# A minibinder against a Yippee domain protein

The target was a Yippee domain-containing protein from *Vitrella brassicaformis*, possibly a single domain of it. Its binding site centred on an exposed β-strand edge and the neighbouring loops.

Target sequence: MGRLFIQYYDKTTAHRCTTCGTHITAKQLVNWIGVMGQRQPAKNYGDCINVDFSSDFEQTLSSGTYTLRSVYCRVCRNYLGWKYVASGTGDPGNKEKEGTYMLLDDNLEPIEV

The starting binder, 63 residues long: QDFSMSVKMAEKYLKGGKKSFKEMVKAIEKQLSPEDARVFIESVKKYFEENGKDYSELFSLYQ

Predicted starting complex, target first:
Amino acid sequence: MGRLFIQYYDKTTAHRCTTCGTHITAKQLVNWIGVMGQRQPAKNYGDCINVDFSSDFEQTLSSGTYTLRSVYCRVCRNYLGWKYVASGTGDPGNKEKEGTYMLLDDNLEPIEV
Amino acid sequence: QDFSMSVKMAEKYLKGGKKSFKEMVKAIEKQLSPEDARVFIESVKKYFEENGKDYSELFSLYQ
């Protein structure tokens, strides 16, 4: 298991992988509040760290067709959500999602408490 | 399969009071099944609570 470098956010703002505590993103990076799949609360974040990706795949969602990749914790390999690599046709708002991350609330641990 | 609302739009609805809140709920229910809508609305409530903002009176209208 190759781990090259582990980055950290400020402890007061970090959201951490629930399995291993690795810093993944931060609360100030939230763009959208949402739901993924079947009743899974999620949020869109502008950036994240300490993650690995799957290969790209295309997915047609309610909001449009996208090129996505799955996002995993680099340390423990826990599934975290997906990255919007590219948006296809559809609503102009979908273009704002490019380069952002949709991560599951249940797989992230907020910093306070 | 997916649904989201920007933090700015959600707060614009919440700051608009009871009528605006009901409009938000109606818009959400057009896009989501009843169970998915309940999950999403609860997630919005929790987001603002965690950020120090209390809209609980409005959310009681949904429940």

In the starting model, binder residues 1 to 7 ran alongside the target's strand, with Q1, F3, M5 and V7 forming backbone hydrogen bonds to target G37, V35, I33 and N31, respectively. The binder's third helix lay across target V30, I33, V35, R39 and P41.

All structures and effects on binding described here were computed by a predictive model, and none was measured. Each variant was made from the incumbent, the best design up to that point.

## The strand pairing and the helix beside it

As a variant of the starting design, F3→M was predicted to be a weaker binder and was dropped. Both residues made the same backbone hydrogen bond with target V35, so the contacts did not explain the loss.

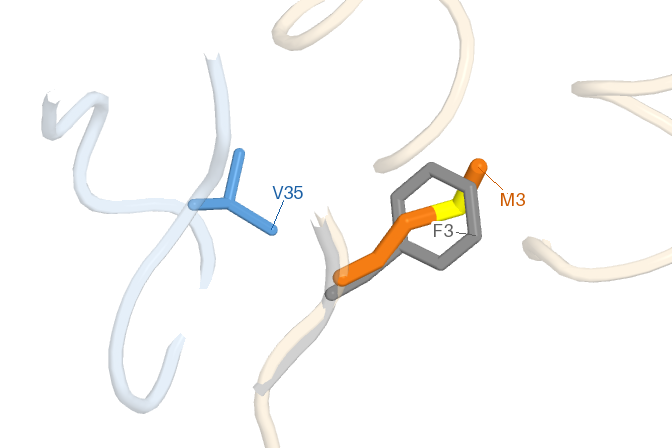
Binder F3→M beside target V35, with the old side chain in gray, the new one in orange and the target in blue. Throughout, dashed lines are the polar contacts of just the one model drawn; some don't hold up in repeat predictions, and the text doesn't count them.

On a quick computational pass, F40→A seemed binding-neutral, and the incumbent stayed. In the third helix, the phenylalanine had covered target I33, G34 and V35, whereas alanine only grazed V35. Binder D36 gained a hydrogen bond to the backbone of target R39, which may have offset the lost packing.

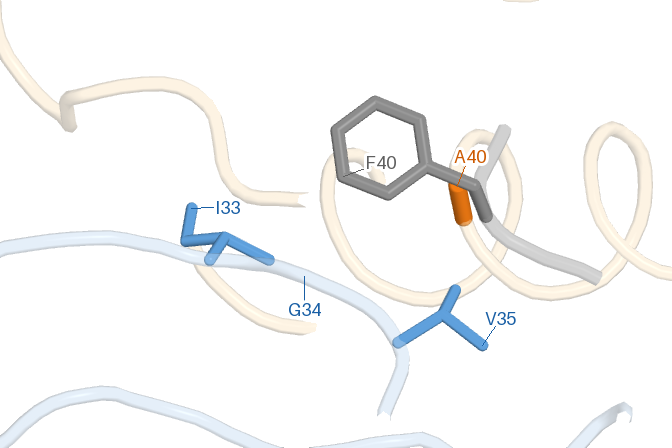
Binder F40→A with target I33, G34 and V35.

The predicted affinity of K46→E was an improvement over the incumbent, and the substitution was carried forward. Neither residue at this third-helix position kept steady contact with the target, although binder D36 again gained its bond to the backbone of target R39. Swapping a positive charge for a negative one might suit a site bearing K27, R39 and K43, since charges can attract without touching.

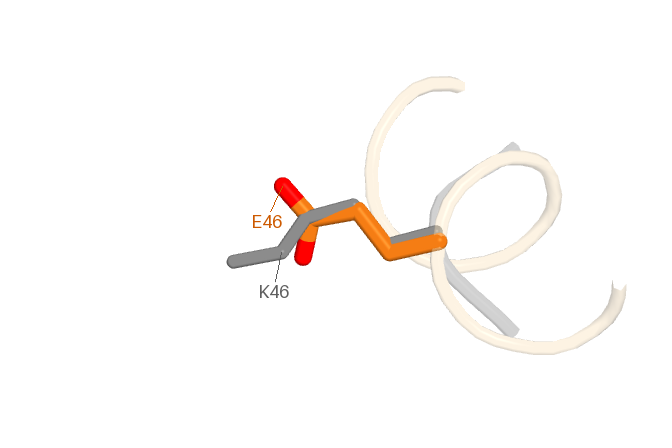
Binder K46→E, with no target residue near enough to be drawn.

F40→Y gave a worse predicted binder and was set aside. Tyrosine kept the packing on target I33, G34 and V35 and added a hydrogen bond to the I33 backbone. Around target R39, binder D36 traded its hydrogen bond for a salt bridge, and binder V39 lost contact. An extra hydrogen bond need not be a net gain, because polar groups must give up water to form it.

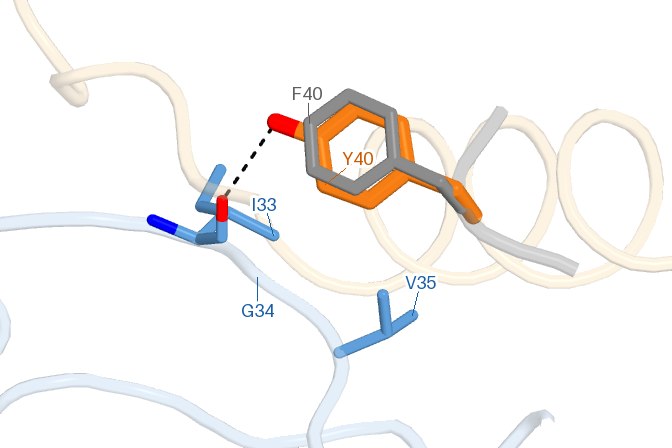
Binder F40→Y with target I33, G34 and V35.

With V39→F applied, modelled binding was reduced, so valine stayed. This helix residue had rested against target R39 and P41, and the larger ring also reached target V35. However, binder F40 lost its own contact with V35, and binder D36 again switched to a salt bridge with R39. The adjacent rings may have competed for one small surface.

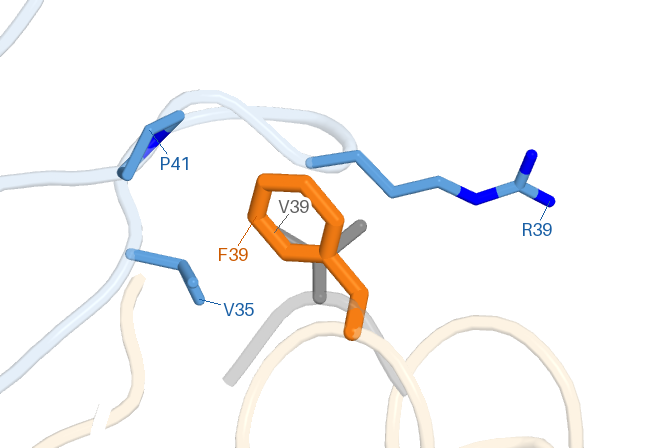
Binder V39→F with target V35, R39 and P41.

Checked in silico, S20→G/Y47→H looked like an upgrade and became the incumbent. Position 20, in the second helix, had no lasting target contact before or after. In the third helix, histidine kept the tyrosine's packing on target V30 and I33 but not K43. Binder D2, V7 and L32 gained contacts with target M36, V30 and V35, respectively, suggesting a subtly different seating. Neither substitution was tested alone, so the credit belonged to the pair.

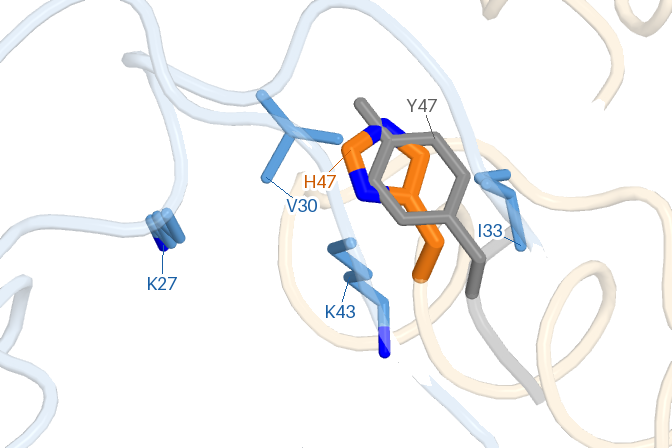
Binder Y47→H with target K27, V30, I33 and K43.

As a variant of this incumbent, F40→W was a stronger predicted binder, and it was kept. Phenylalanine by now touched only target I33 and G34; tryptophan covered V35 too and hydrogen-bonded to the I33 backbone. Binder D36 also replaced L32 against target V35. Tyrosine had bonded to that backbone without benefit, so the indole's shape or bonding geometry may have mattered, though the surrounding design had also changed.

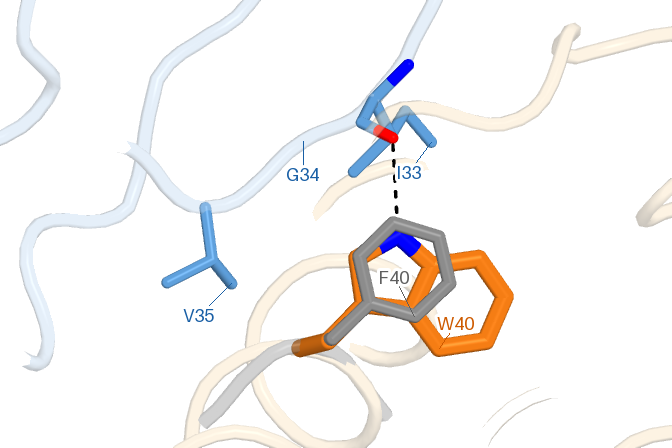
Binder F40→W with target I33, G34 and V35.

## The N-terminal segment and the helix's polar contacts

A quick computational pass suggested that D2→L/H47→K hurt binding, and the pair was dropped. In the binder's strand, aspartate had touched target M36 and L61 and hydrogen-bonded with S62 and S63. Leucine, whose side chain cannot form such bonds, kept only M36. Lysine retained target V30 and I33 and added K43 and a bond to the K27 backbone. Among other shifts, binder E50 lost its bond to target H15. The lost polar contacts were a plausible cause, but the two substitutions could not be separated.

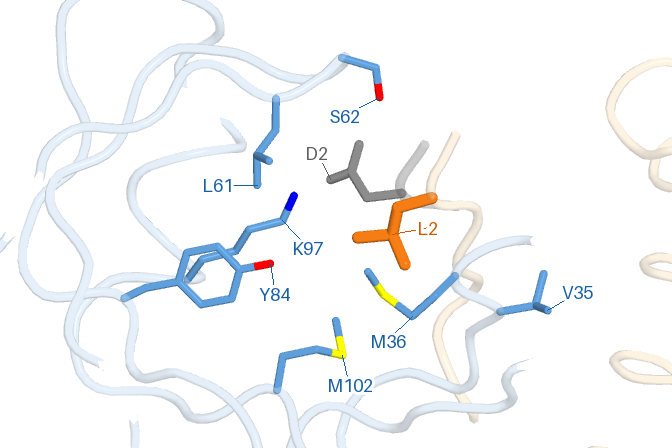
Binder D2→L with nearby target residues, including M36, L61 and S62.

The predicted affinity of S4→H/H47→L showed a large decline from the incumbent, which stayed. Strand residue S4 had only brushed target W32, I33 and G34, while H47 had lain against target V30 and I33. The variant could not be placed reliably on the target, leaving no new contacts to interpret.

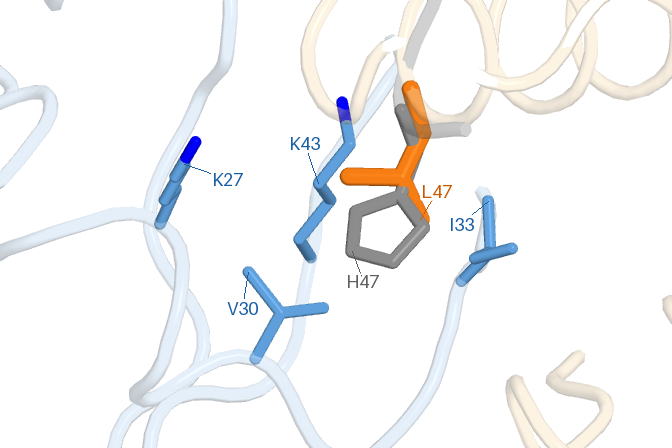
Binder H47→L with target K27, V30, I33 and K43.

V7→F/S43→V gave a far worse predicted binder and was discarded. V7, in the first helix, had nestled against target V30, N31 and I33, and S43, in the third, had hydrogen-bonded to target K43 and D105. No trustworthy bound arrangement emerged. Crowding by the ring, loss of the serine hydroxyl, or both could have been responsible.

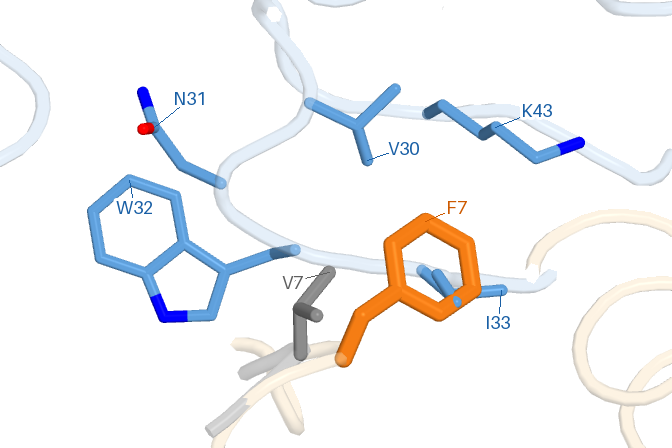
Binder V7→F laid onto the earlier design's pose, with target V30, N31, W32, I33 and K43.

With F3→Q applied, expected binding was greatly reduced, and phenylalanine was retained. Glutamine preserved the backbone bond with target V35 and added a contact with target S62. Next door, binder D2 lost target M36 and a bond to the S62 backbone while engaging Y84 and K97. Since methionine had also fared worse, the aromatic ring may have helped hold the strand in shape.

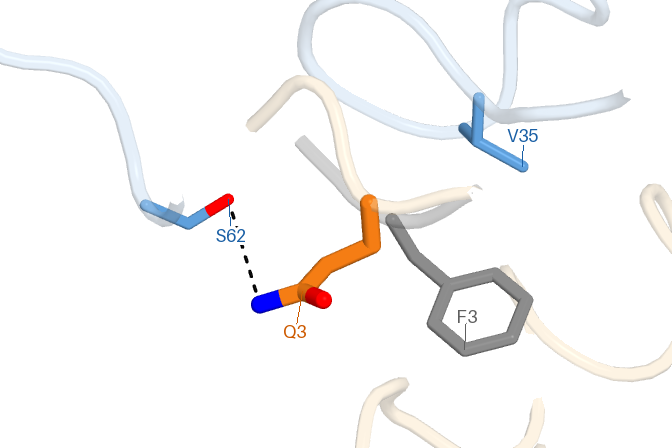
Binder F3→Q with target V35 and S62.

Checked in silico, E50→D looked like a downgrade and was not kept. Late in the third helix, glutamate had hydrogen-bonded to target H15 and leaned on I111. Aspartate kept only the bond from its own backbone to target K27. It carries the same charge but is one carbon shorter, so reach probably mattered.

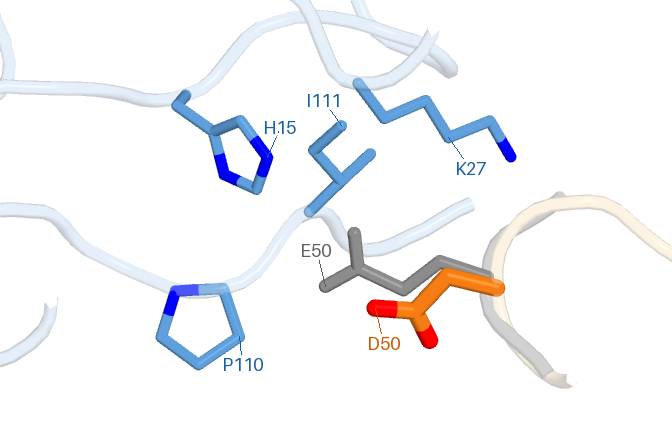
Binder E50→D with target H15, K27, P110 and I111.

As a variant of the incumbent, D2→Y was predicted to bind more weakly, so aspartate remained. Tyrosine still touched target M36 and L61 and bonded to S63, but the bonds to S62 and the S63 backbone disappeared. As the leucine variant had hinted, this loop seemed to prefer a compact hydrogen-bond acceptor.

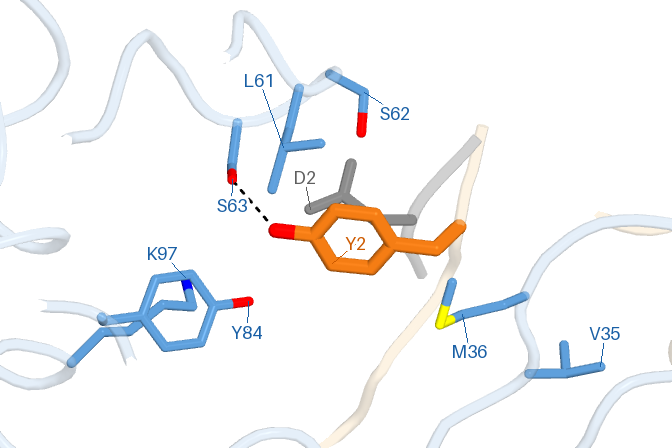
Binder D2→Y with nearby target residues, including M36, L61, S62 and S63.

On a quick computational pass, V7→T/E50→Q seemed to hurt binding badly, and it was dropped. Threonine kept the backbone bond to target N31 and contact with I33 but no longer packed against V30 or N31. Glutamine kept target K27 and I111 but lost the bond to H15. Both substitutions roughly preserved size, which pointed to altered polarity or charge without showing which position mattered more.

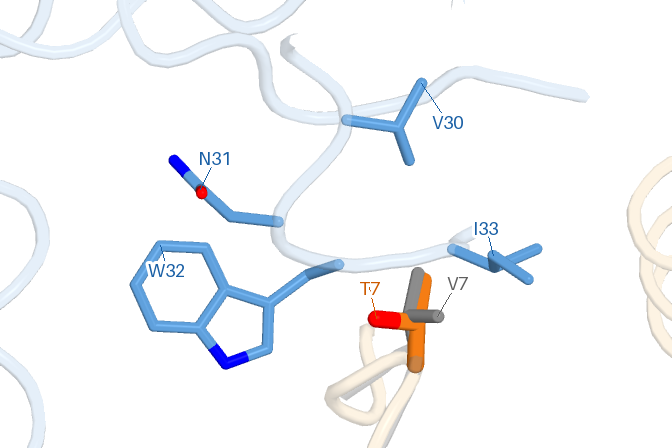
Binder V7→T with target V30, N31, W32 and I33.

The predicted affinity of S6→M/S43→F fell far below that of the incumbent, and both serines stayed. S6, in the strand, had rested on target W32, and S43 had bonded to target K43 and D105. The variant's position on the target was too uncertain to read. As in the earlier pair, a hydrophobic residue had replaced S43, making that position a suspect without isolating it.

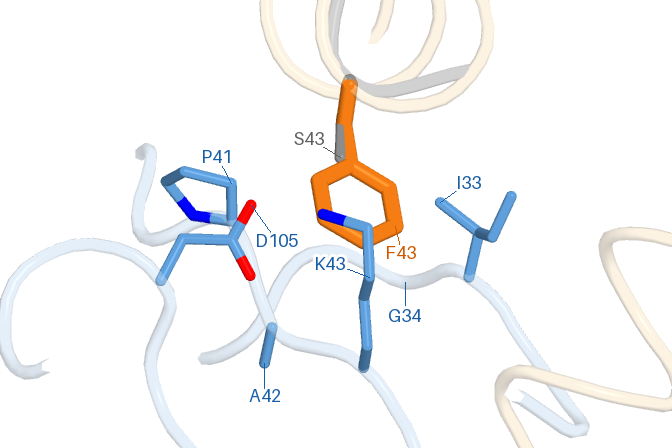
Binder S43→F laid onto the earlier design's pose, with target residues including I33, P41, K43 and D105.

E50→S gave a worse predicted binder and was set aside. Like aspartate, serine kept the backbone-mediated bond to target K27 and lost H15 and I111, again suggesting that a short side chain could not span the gap.

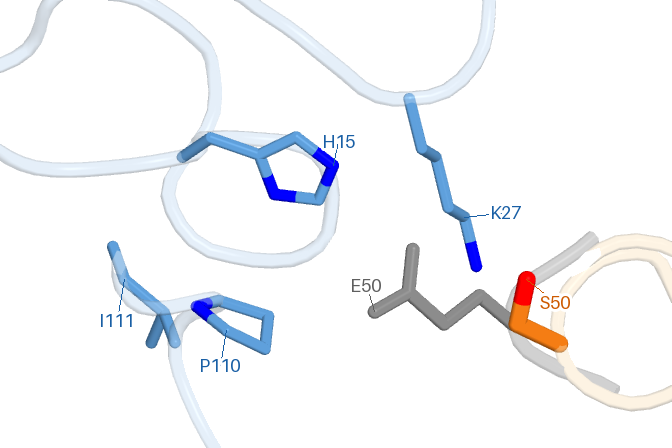
Binder E50→S with target H15, K27, P110 and I111.

With E35→D applied, modelled binding was roughly maintained, and the incumbent stood. Both acids, early in the third helix, lay against target R39, so this contact appeared to tolerate a shorter side chain.

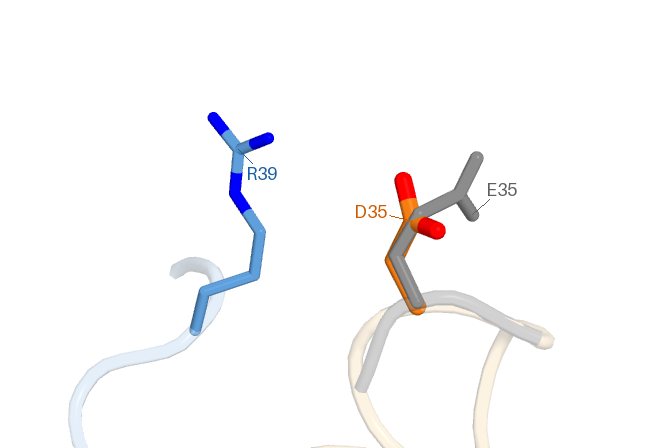
Binder E35→D with target R39.

## The whole interface

The best design overall carried S20→G/F40→W/K46→E/Y47→H. It was predicted to bind far better than the start, and its interface was modelled with confidence.

Its sequence: QDFSMSVKMAEKYLKGGKKGFKEMVKAIEKQLSPEDARVWIESVKEHFEENGKDYSELFSLYQ

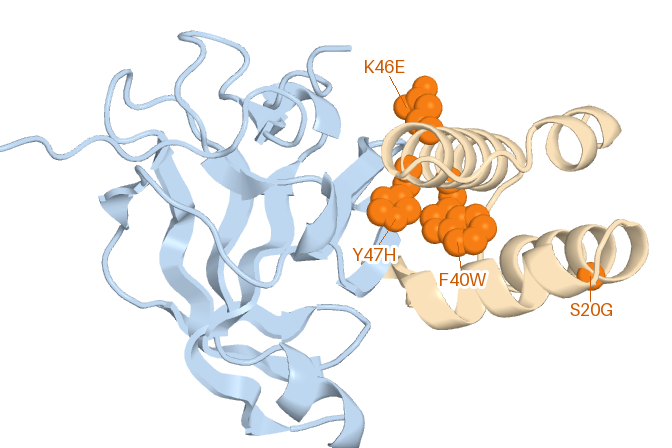
The final complex, with the target in pale blue, the binder in pale orange and the side chains that differ from the start as orange spheres.

The predictions favored a binder that paired its backbone with the target's edge from N31 to G37. Along that binder segment, they preferred aspartate at position 2 for the target's S62 and S63 loop, and phenylalanine at 3. A compact hydrophobic residue seemed to suit position 7, though it was only changed in pairs.

On the binder's third helix, they favored tryptophan at 40 over target I33 to V35, valine over phenylalanine at 39, and glutamate at 50, long enough to reach target H15 and I111. Glutamate was preferred to lysine at 46, and either acid served at 35. Support for histidine at 47, glycine at 20 and a small hydrogen-bonding residue at 43 came only from paired substitutions.

The changes to avoid, by these predictions, were removing the ring at binder position 3, adding bulk at 2 or 39, placing tyrosine at 40, shortening residue 50 and, more tentatively, making 43 hydrophobic.